Residue replacements in a nanobody designed against acireductone dioxygenase

Target, acireductone dioxygenase from a flowering plant (Mesangiospermae): MQENGEDQRLPHHKNPPEYVSMEELEKLGVLYWHLDPEKYENDPDLQKIREARGYSYMDLLDLCPEKVENYEQKLKNFYTEHIHADEEIRYCLEGSGYFDVRDKDDHWIRILIKAGDLIVLPAGIYHRFTLDTSNYIKVYIHTRFFMH

Starting binder, a 125-residue nanobody: EVQLVESGGGVVQPGRSLRLSCAASGFTVSSYKMHWVRQAPGKGLEWIGNINYEGTPPYNPSLKSLVTISRDDSTNTLYLQMNSLRAEDTAIYYCARPKSSDPFSPPGYPDDLYWGKGTLVTVSS

Structure prediction before any mutation:
Amino acid sequence: MQENGEDQRLPHHKNPPEYVSMEELEKLGVLYWHLDPEKYENDPDLQKIREARGYSYMDLLDLCPEKVENYEQKLKNFYTEHIHADEEIRYCLEGSGYFDVRDKDDHWIRILIKAGDLIVLPAGIYHRFTLDTSNYIKVYIHTRFFMH
Amino acid sequence: EVQLVESGGGVVQPGRSLRLSCAASGFTVSSYKMHWVRQAPGKGLEWIGNINYEGTPPYNPSLKSLVTISRDDSTNTLYLQMNSLRAEDTAIYYCARPKSSDPFSPPGYPDDLYWGKGTLVTVSS
């Protein structure tokens, strides 16, 4: 439905809505923390997660129309299904957005993240990203640089 | 087509500073998140940092106080400034460009990047 011309930034719930518990997400390998986004540059809690999981890479994505060349095309690219060989942290510092993941039955689960929400996407999970209607997110991305 | 040529390496004494350059051709450096990576003798690749579209680079936390990444869009050149060099900073230094423009596809393998040939920095008294 979204891919046939509807704005991907709209919330897309089943009718009636079905929600997935954090326990069900954990069974897929998706982990969750809530941290203080104001502390992101020097957060001991974030550093503990990075050390425990061996992350050696970080990236900052500041996604809004004013800062991103070819913004609408890049949004469409983010919404293309992706897979990675290693796990990644998605830590929302500002704004909000949707990270969609495939469940075991190949259905999309839509995860809303807001400032302070930190999720780990497991290796080998298909996923995609889009903004919500607020049209802005700042995301701190962490992973291993070249898997070992 | 895509080419990256690092320069500025050499032998330096401990405590000195050094600025490395990466001349890029076949693409515009400001259009990609450019990386600096190093490999010390007998060690694996170590990510130093990148520079995003806005020029606000995240750095490897263990190196953050020692390095600065910048670029000059008018010369299509990426820079790595290193200060207070130590013997453990001896390495081959590479600049690299992602093959993908997707910001949610960080490099998981060396083949996800175009690499320069590297420039050797030796920190020795």

The site centered on the target strand running from S56 to L63. The starting binder met this strand with all three CDR loops, extended CDR3 toward target F78 on a helix, and laid framework residues against target F145 and F146 in a loop. Residues are numbered sequentially along each chain, not by an antibody scheme, and belong to the binder unless marked as the target's. All structures and outcomes here were predicted, and none was measured. Each round altered the best design so far, called the parent sequence.

In round 1, after Y53->T in CDR2, the binder was predicted to bind tighter. The tyrosine had only grazed target K74, and the threonine made no lasting contact. Elsewhere, P61 came to rest on target R50, and K64 gained a hydrogen bond to the backbone of target E41. Removing a bulky, little-used ring may have let the framework settle closer. The replacement was kept.

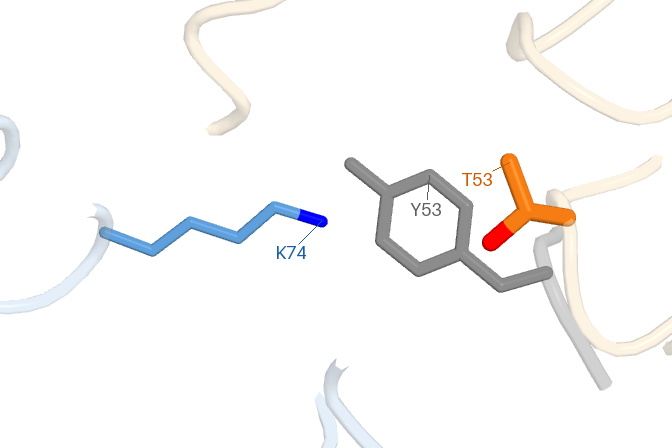
Y53->T near target K74, with the old side chain in gray, the new one in orange and target residues in blue. Here and below, any dashes link polar atoms that lie close in one sampled model; the description keeps to bonds found in a majority of the models.

In round 2, predicted binding by the P58->V variant surpassed that of the parent sequence. This CDR2 proline had lain against target M58 and D59, and valine extended the contact to target L60. N50 also gained a hydrogen bond to target Y57, and P107 reached target F146. A small, branched hydrophobic side chain apparently covered the strand better, and it was carried forward.

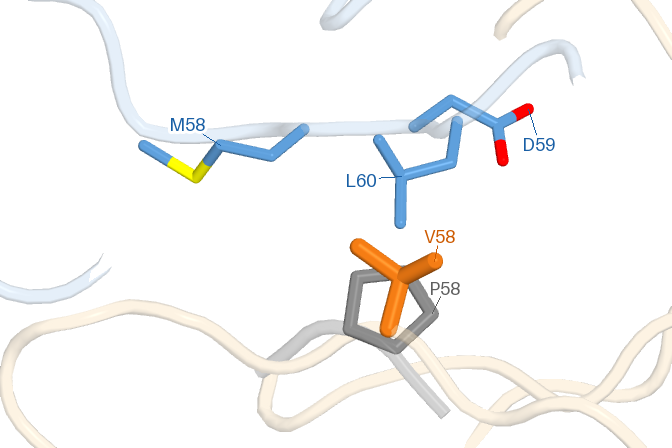
P58->V with target M58, D59 and L60.

In round 3, the Y59->V/Y109->M/P110->I variant underperformed the parent sequence in modelled binding. Valine lost the faint contact of Y59 in CDR2 with target M58. In CDR3, M109 only brushed target F146 and H148, while I110 rested on target F146 as proline had. P107 lost its contact with that ring, a possible cost that could not be traced to any single replacement. The set was dropped.

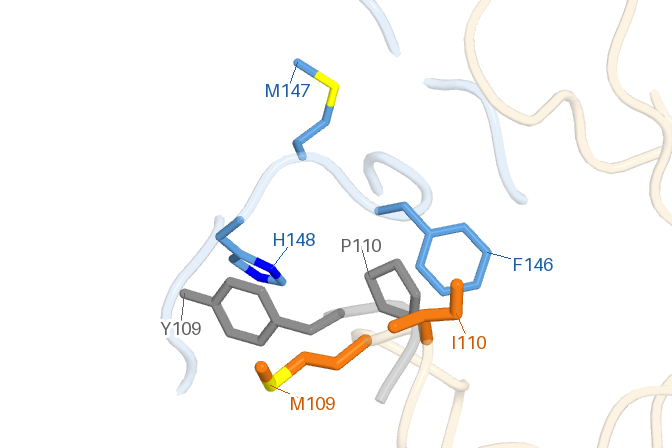
Y109->M/P110->I with target F146, M147 and H148.

With N50->W/F104->V/P110->R in round 4, binding was expected to decrease. W50 in CDR2 kept the hydrogen bond to target Y57 and added contacts along the strand, and V104 in CDR3 still met target L61 and F78, but R110 left target F146. The binder shifted, and packing was lost between K33 and target D59 and between V58 and target D59 and L60. The large indole may have displaced its neighbors. The parent sequence was retained.

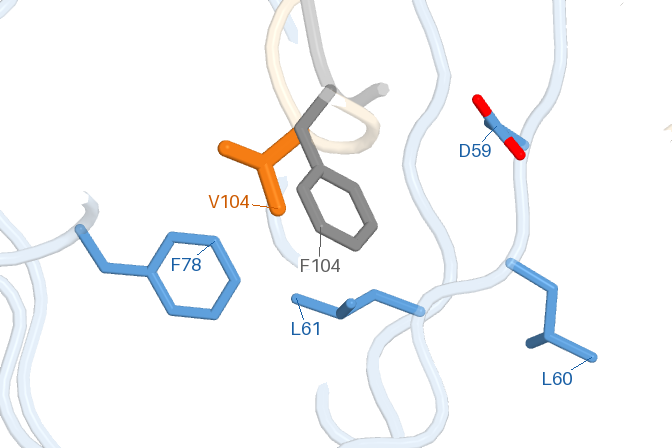
F104->V with target D59, L60, L61 and F78.

After T56->I/P57->K/Y109->S in round 5, the binder was predicted to bind more tightly. In CDR2, I56 lightly touched target L60 where threonine had made no stable contact, and position 57 stayed off the target. S109 skimmed target F146 as the tyrosine had. These small differences did not explain the gain. All three replacements entered the parent sequence.

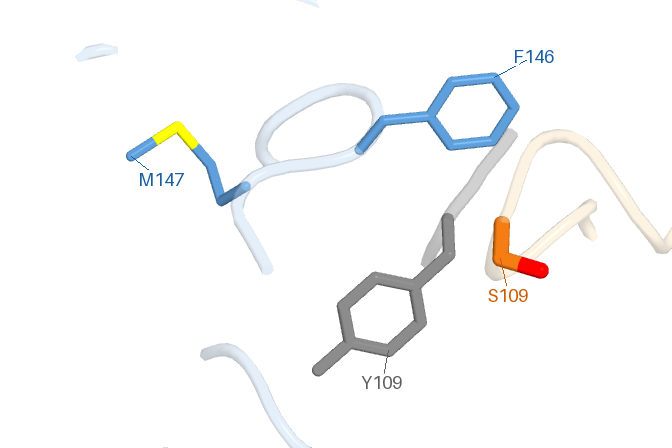
Y109->S with target F146 and M147.

In round 6, computed binding by the V58->M/P106->L/S109->N variant trailed far behind that of the parent sequence. Methionine preserved the contacts of V58 and added target Y140, while position 109 remained marginal. In CDR3, L106 moved onto target E88 and I141, giving up the proline's contact with target Y57, and P107 took over from L45 against target F145. Trading an aromatic partner for an acidic one could have been costly for a hydrophobic residue, although this was not tested alone. None was kept.

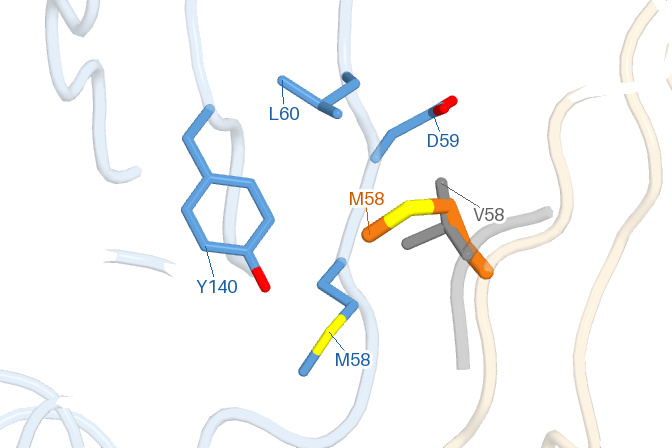
V58->M with target M58, D59, L60 and Y140.

In round 7, the N50->Y/Y59->H/P110->L variant greatly underperformed the parent sequence in predicted binding. N50 had by then touched the strand only lightly, whereas tyrosine formed hydrogen bonds to target D59 and the backbone of target L60. H59 stayed peripheral and F104 gained target L63, but V58 lost target L60, and both positions 107 and 110 lost target F146. As in round 4, a large ring at position 50 may have made its contacts at a neighbor's expense. The variant was discarded.

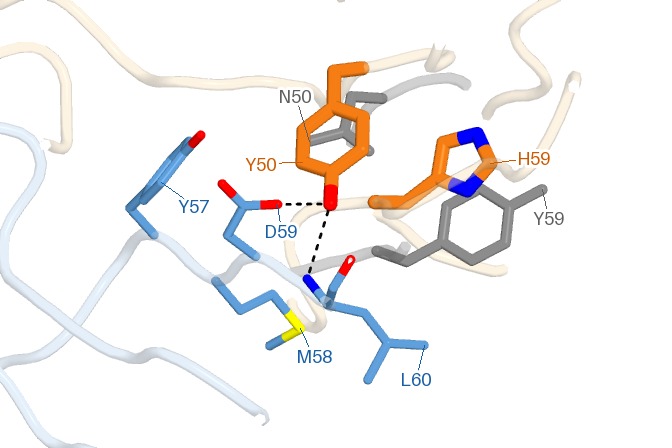
N50->Y/Y59->H with target Y57, M58, D59 and L60.

With V29->F/P98->N/P106->I in round 8, binding was expected to increase. Positions 29 in CDR1 and 98 in CDR3 had no persistent target contact before or after. I106 held the proline's place on target Y57 and spread onto target D59, L61 and I141. F104 reached target L63, W47 met target F146, and K64 formed a salt bridge with target E41, although K33 lost packing against target D59, as did V37 and L45 against target F145. Fuller coverage of the strands by isoleucine was a plausible cause, but indirect effects of the other replacements could not be excluded. All three were carried forward.

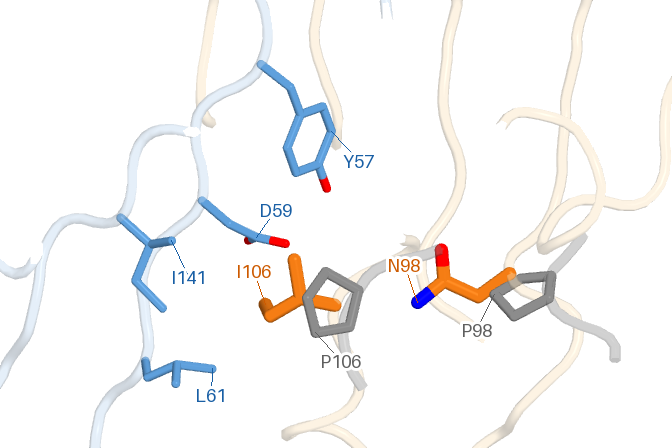
P98->N/P106->I with target Y57, D59, L61 and I141.

After G108->K in round 9, the binder was predicted to bind much as before. This CDR3 glycine had grazed target F145, and lysine formed a salt bridge with target E88. The cost of desolvating and ordering a flexible, charged side chain may have cancelled the attraction. Glycine was retained.

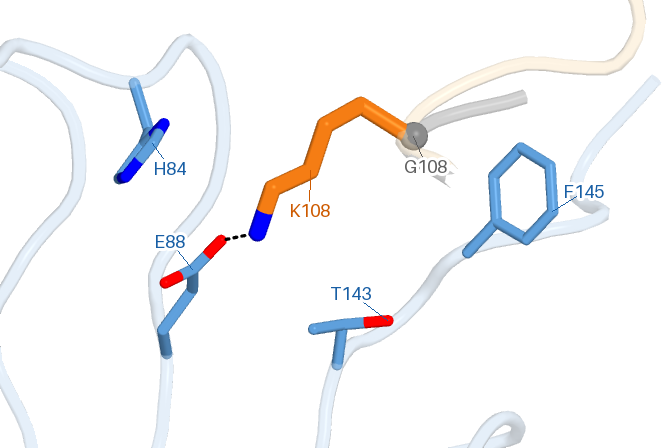
G108->K with target H84, E88, T143 and F145.

In round 10, modelled binding by the F104->M variant resembled that of the parent sequence. Methionine kept the phenylalanine's contacts with target L61, L63, V68 and F78, losing only target K74. This largely hydrophobic patch therefore seemed not to require an aromatic partner. The replacement was not adopted.

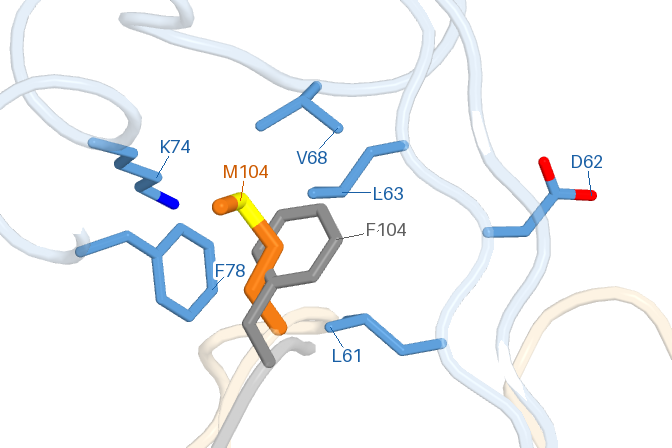
F104->M with target L61, D62, L63, V68, K74 and F78.

In round 11, the H35->L/E54->W/P107->W variant fell far short of the parent sequence in predicted binding. H35 in CDR1 and P107 in CDR3 had both rested on target Y57, with P107 also against target F145, while E54 in CDR2 had only brushed target K67. The variant could not be placed reliably on the target, so its contacts were unknown. Disrupted packing around target Y57 was one possible explanation. The set was rejected.

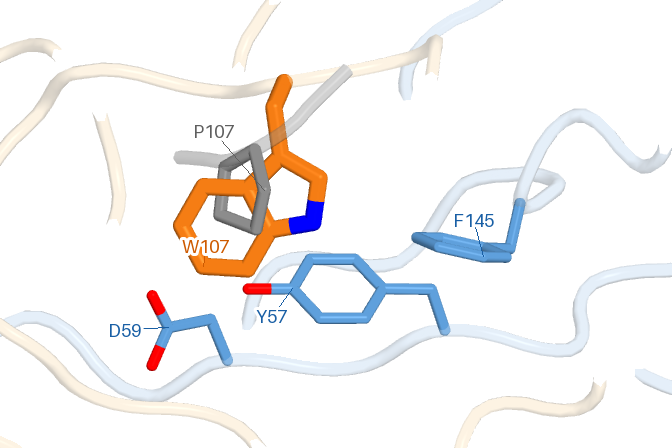
P107->W with target Y57, D59 and F145.

With H35->I/I106->Y/G108->L in round 12, binding was expected to decline. I35 scarcely reached target Y57. Y106 kept target Y57 and I141 and added T143, but gave up target D59 and L61, and L108 made only glancing contacts. The binder moved, gaining framework packing on target F145 while losing the salt bridge from D102 to target K74 and the contact of F104 with target V68. A poorer fit against the central strand may have been responsible. The parent sequence stood.

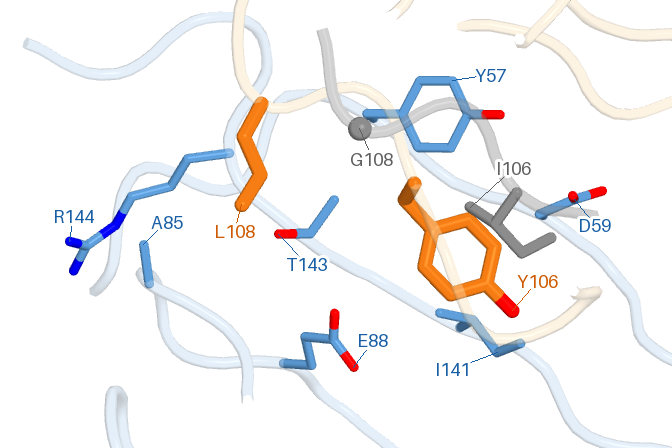
I106->Y/G108->L with target Y57, D59, A85, E88, I141, T143 and R144.

After K33->S/D102->N/P107->W in round 13, the binder was predicted to bind far more loosely. K33 in CDR1 and D102 in CDR3 had formed salt bridges with target D59 and K74, respectively, and both charges were now gone. No dependable arrangement of the complex emerged. The shared outcome with round 11 cast suspicion on tryptophan at position 107, though the lost charge pairs could also have mattered. Nothing was carried forward.

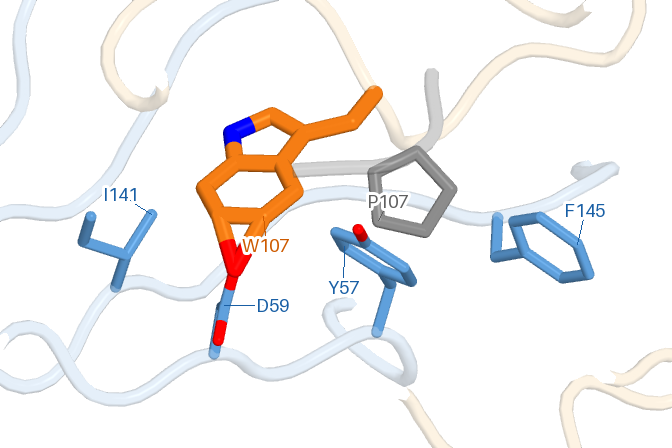
P107->W with target Y57, D59, I141 and F145.

In round 14, computed binding by the P110->L variant was similar to that of the parent sequence. Proline had lightly touched target F145 and F146, and leucine settled more firmly on the former without evident benefit. This suggested that the same replacement had not been the main liability in round 7, although the parent sequence had since changed. Proline stayed.

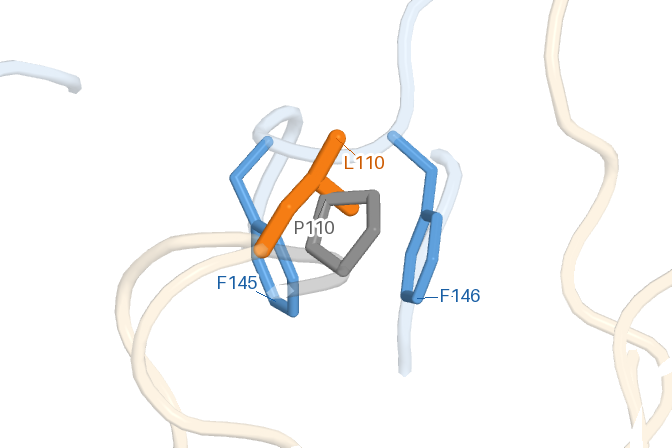
P110->L with target F145 and F146.

In round 15, the S109->W variant paralleled the parent sequence in predicted binding. Serine had skimmed target F145, and even tryptophan only grazed target A85 and F146. V37, L45 and W47 gained packing on target F145, while P107 lost it, W47 left target F146, and the salt bridge from K64 to target E41 broke. These exchanges apparently balanced, and serine was retained.

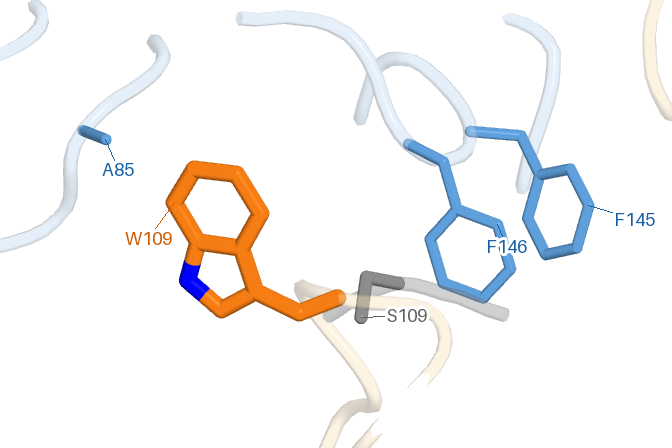
S109->W with target A85, F145 and F146.

With P103->A in round 16, binding was expected to stay level. Both residues made only slight contact with target L61 from CDR3, and L113 lost its packing on target F146. The rigid proline ring seemed dispensable here, but the parent sequence was left unchanged.

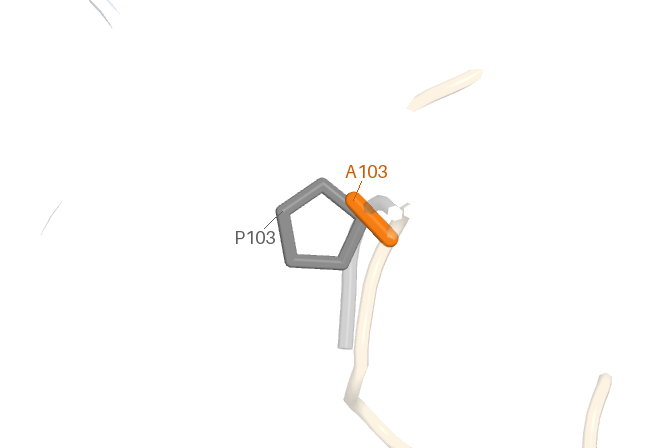
P103->A, with no target residue near enough to be drawn.

After E54->D/F104->W/G108->L in round 17, the binder was predicted to bind about as before. D54 lost a faint contact with target K67, and L108 remained at the margin. W104 kept the phenylalanine's partners and added target D62, including a hydrogen bond to its backbone. Contacts elsewhere rearranged as in round 15. The patch seemed to have room for a larger ring, but the set brought no net gain and was not kept.

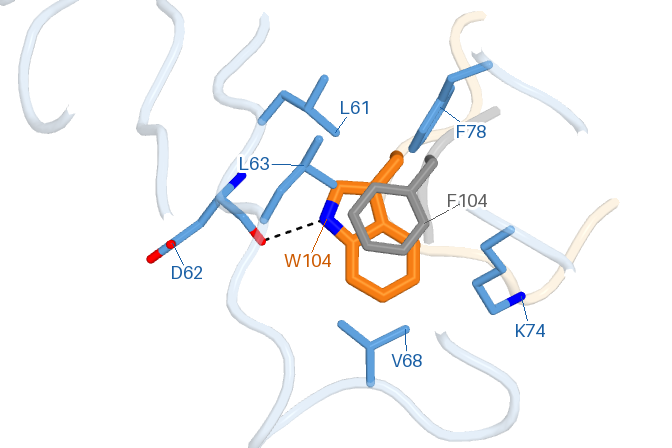
F104->W with target L61, D62, L63, V68, K74 and F78.

The best design overall was that of round 8, which carried V29->F/Y53->T/T56->I/P57->K/P58->V/P98->N/P106->I/Y109->S. It was predicted to bind far better than the starting nanobody, with moderate confidence in the modelled interface.

Final binder: EVQLVESGGGVVQPGRSLRLSCAASGFTFSSYKMHWVRQAPGKGLEWIGNINTEGIKVYNPSLKSLVTISRDDSTNTLYLQMNSLRAEDTAIYYCARNKSSDPFSIPGSPDDLYWGKGTLVTVSS

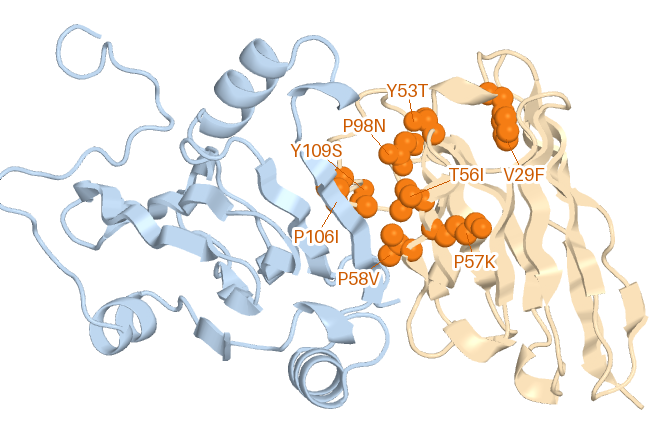
The final complex, with the target in pale blue, the binder in pale orange and side chains that differ from the start as orange spheres.

Overall, the predictions favored compact, beta-branched hydrophobic residues along the target's central strand: valine at 58 against target M58, D59 and L60, and isoleucine at 106 across target Y57, D59, L61 and I141, though only the valine was tested alone. They favored keeping H35, W47, N50 and P107 around target Y57, and a sizeable hydrophobic residue at 104 for target L61, L63, V68 and F78, where methionine matched phenylalanine and tryptophan appeared tolerated. V37, W47, L113 and W115 supplied nonpolar packing for target F146, while K33, K64 and D102 paired with the opposite charges of target D59, E41 and K74. At position 53, the small threonine was preferred to tyrosine.

The predictions disfavored variants with large aromatics at 50 or 107, leucine or tyrosine at 106, aliphatic residues at 35, or neutral residues at both 33 and 102, although each was seen only alongside other replacements. Single replacements at 103, 108, 109 and 110 left predicted binding about the same, even when they added a salt bridge or firmer packing.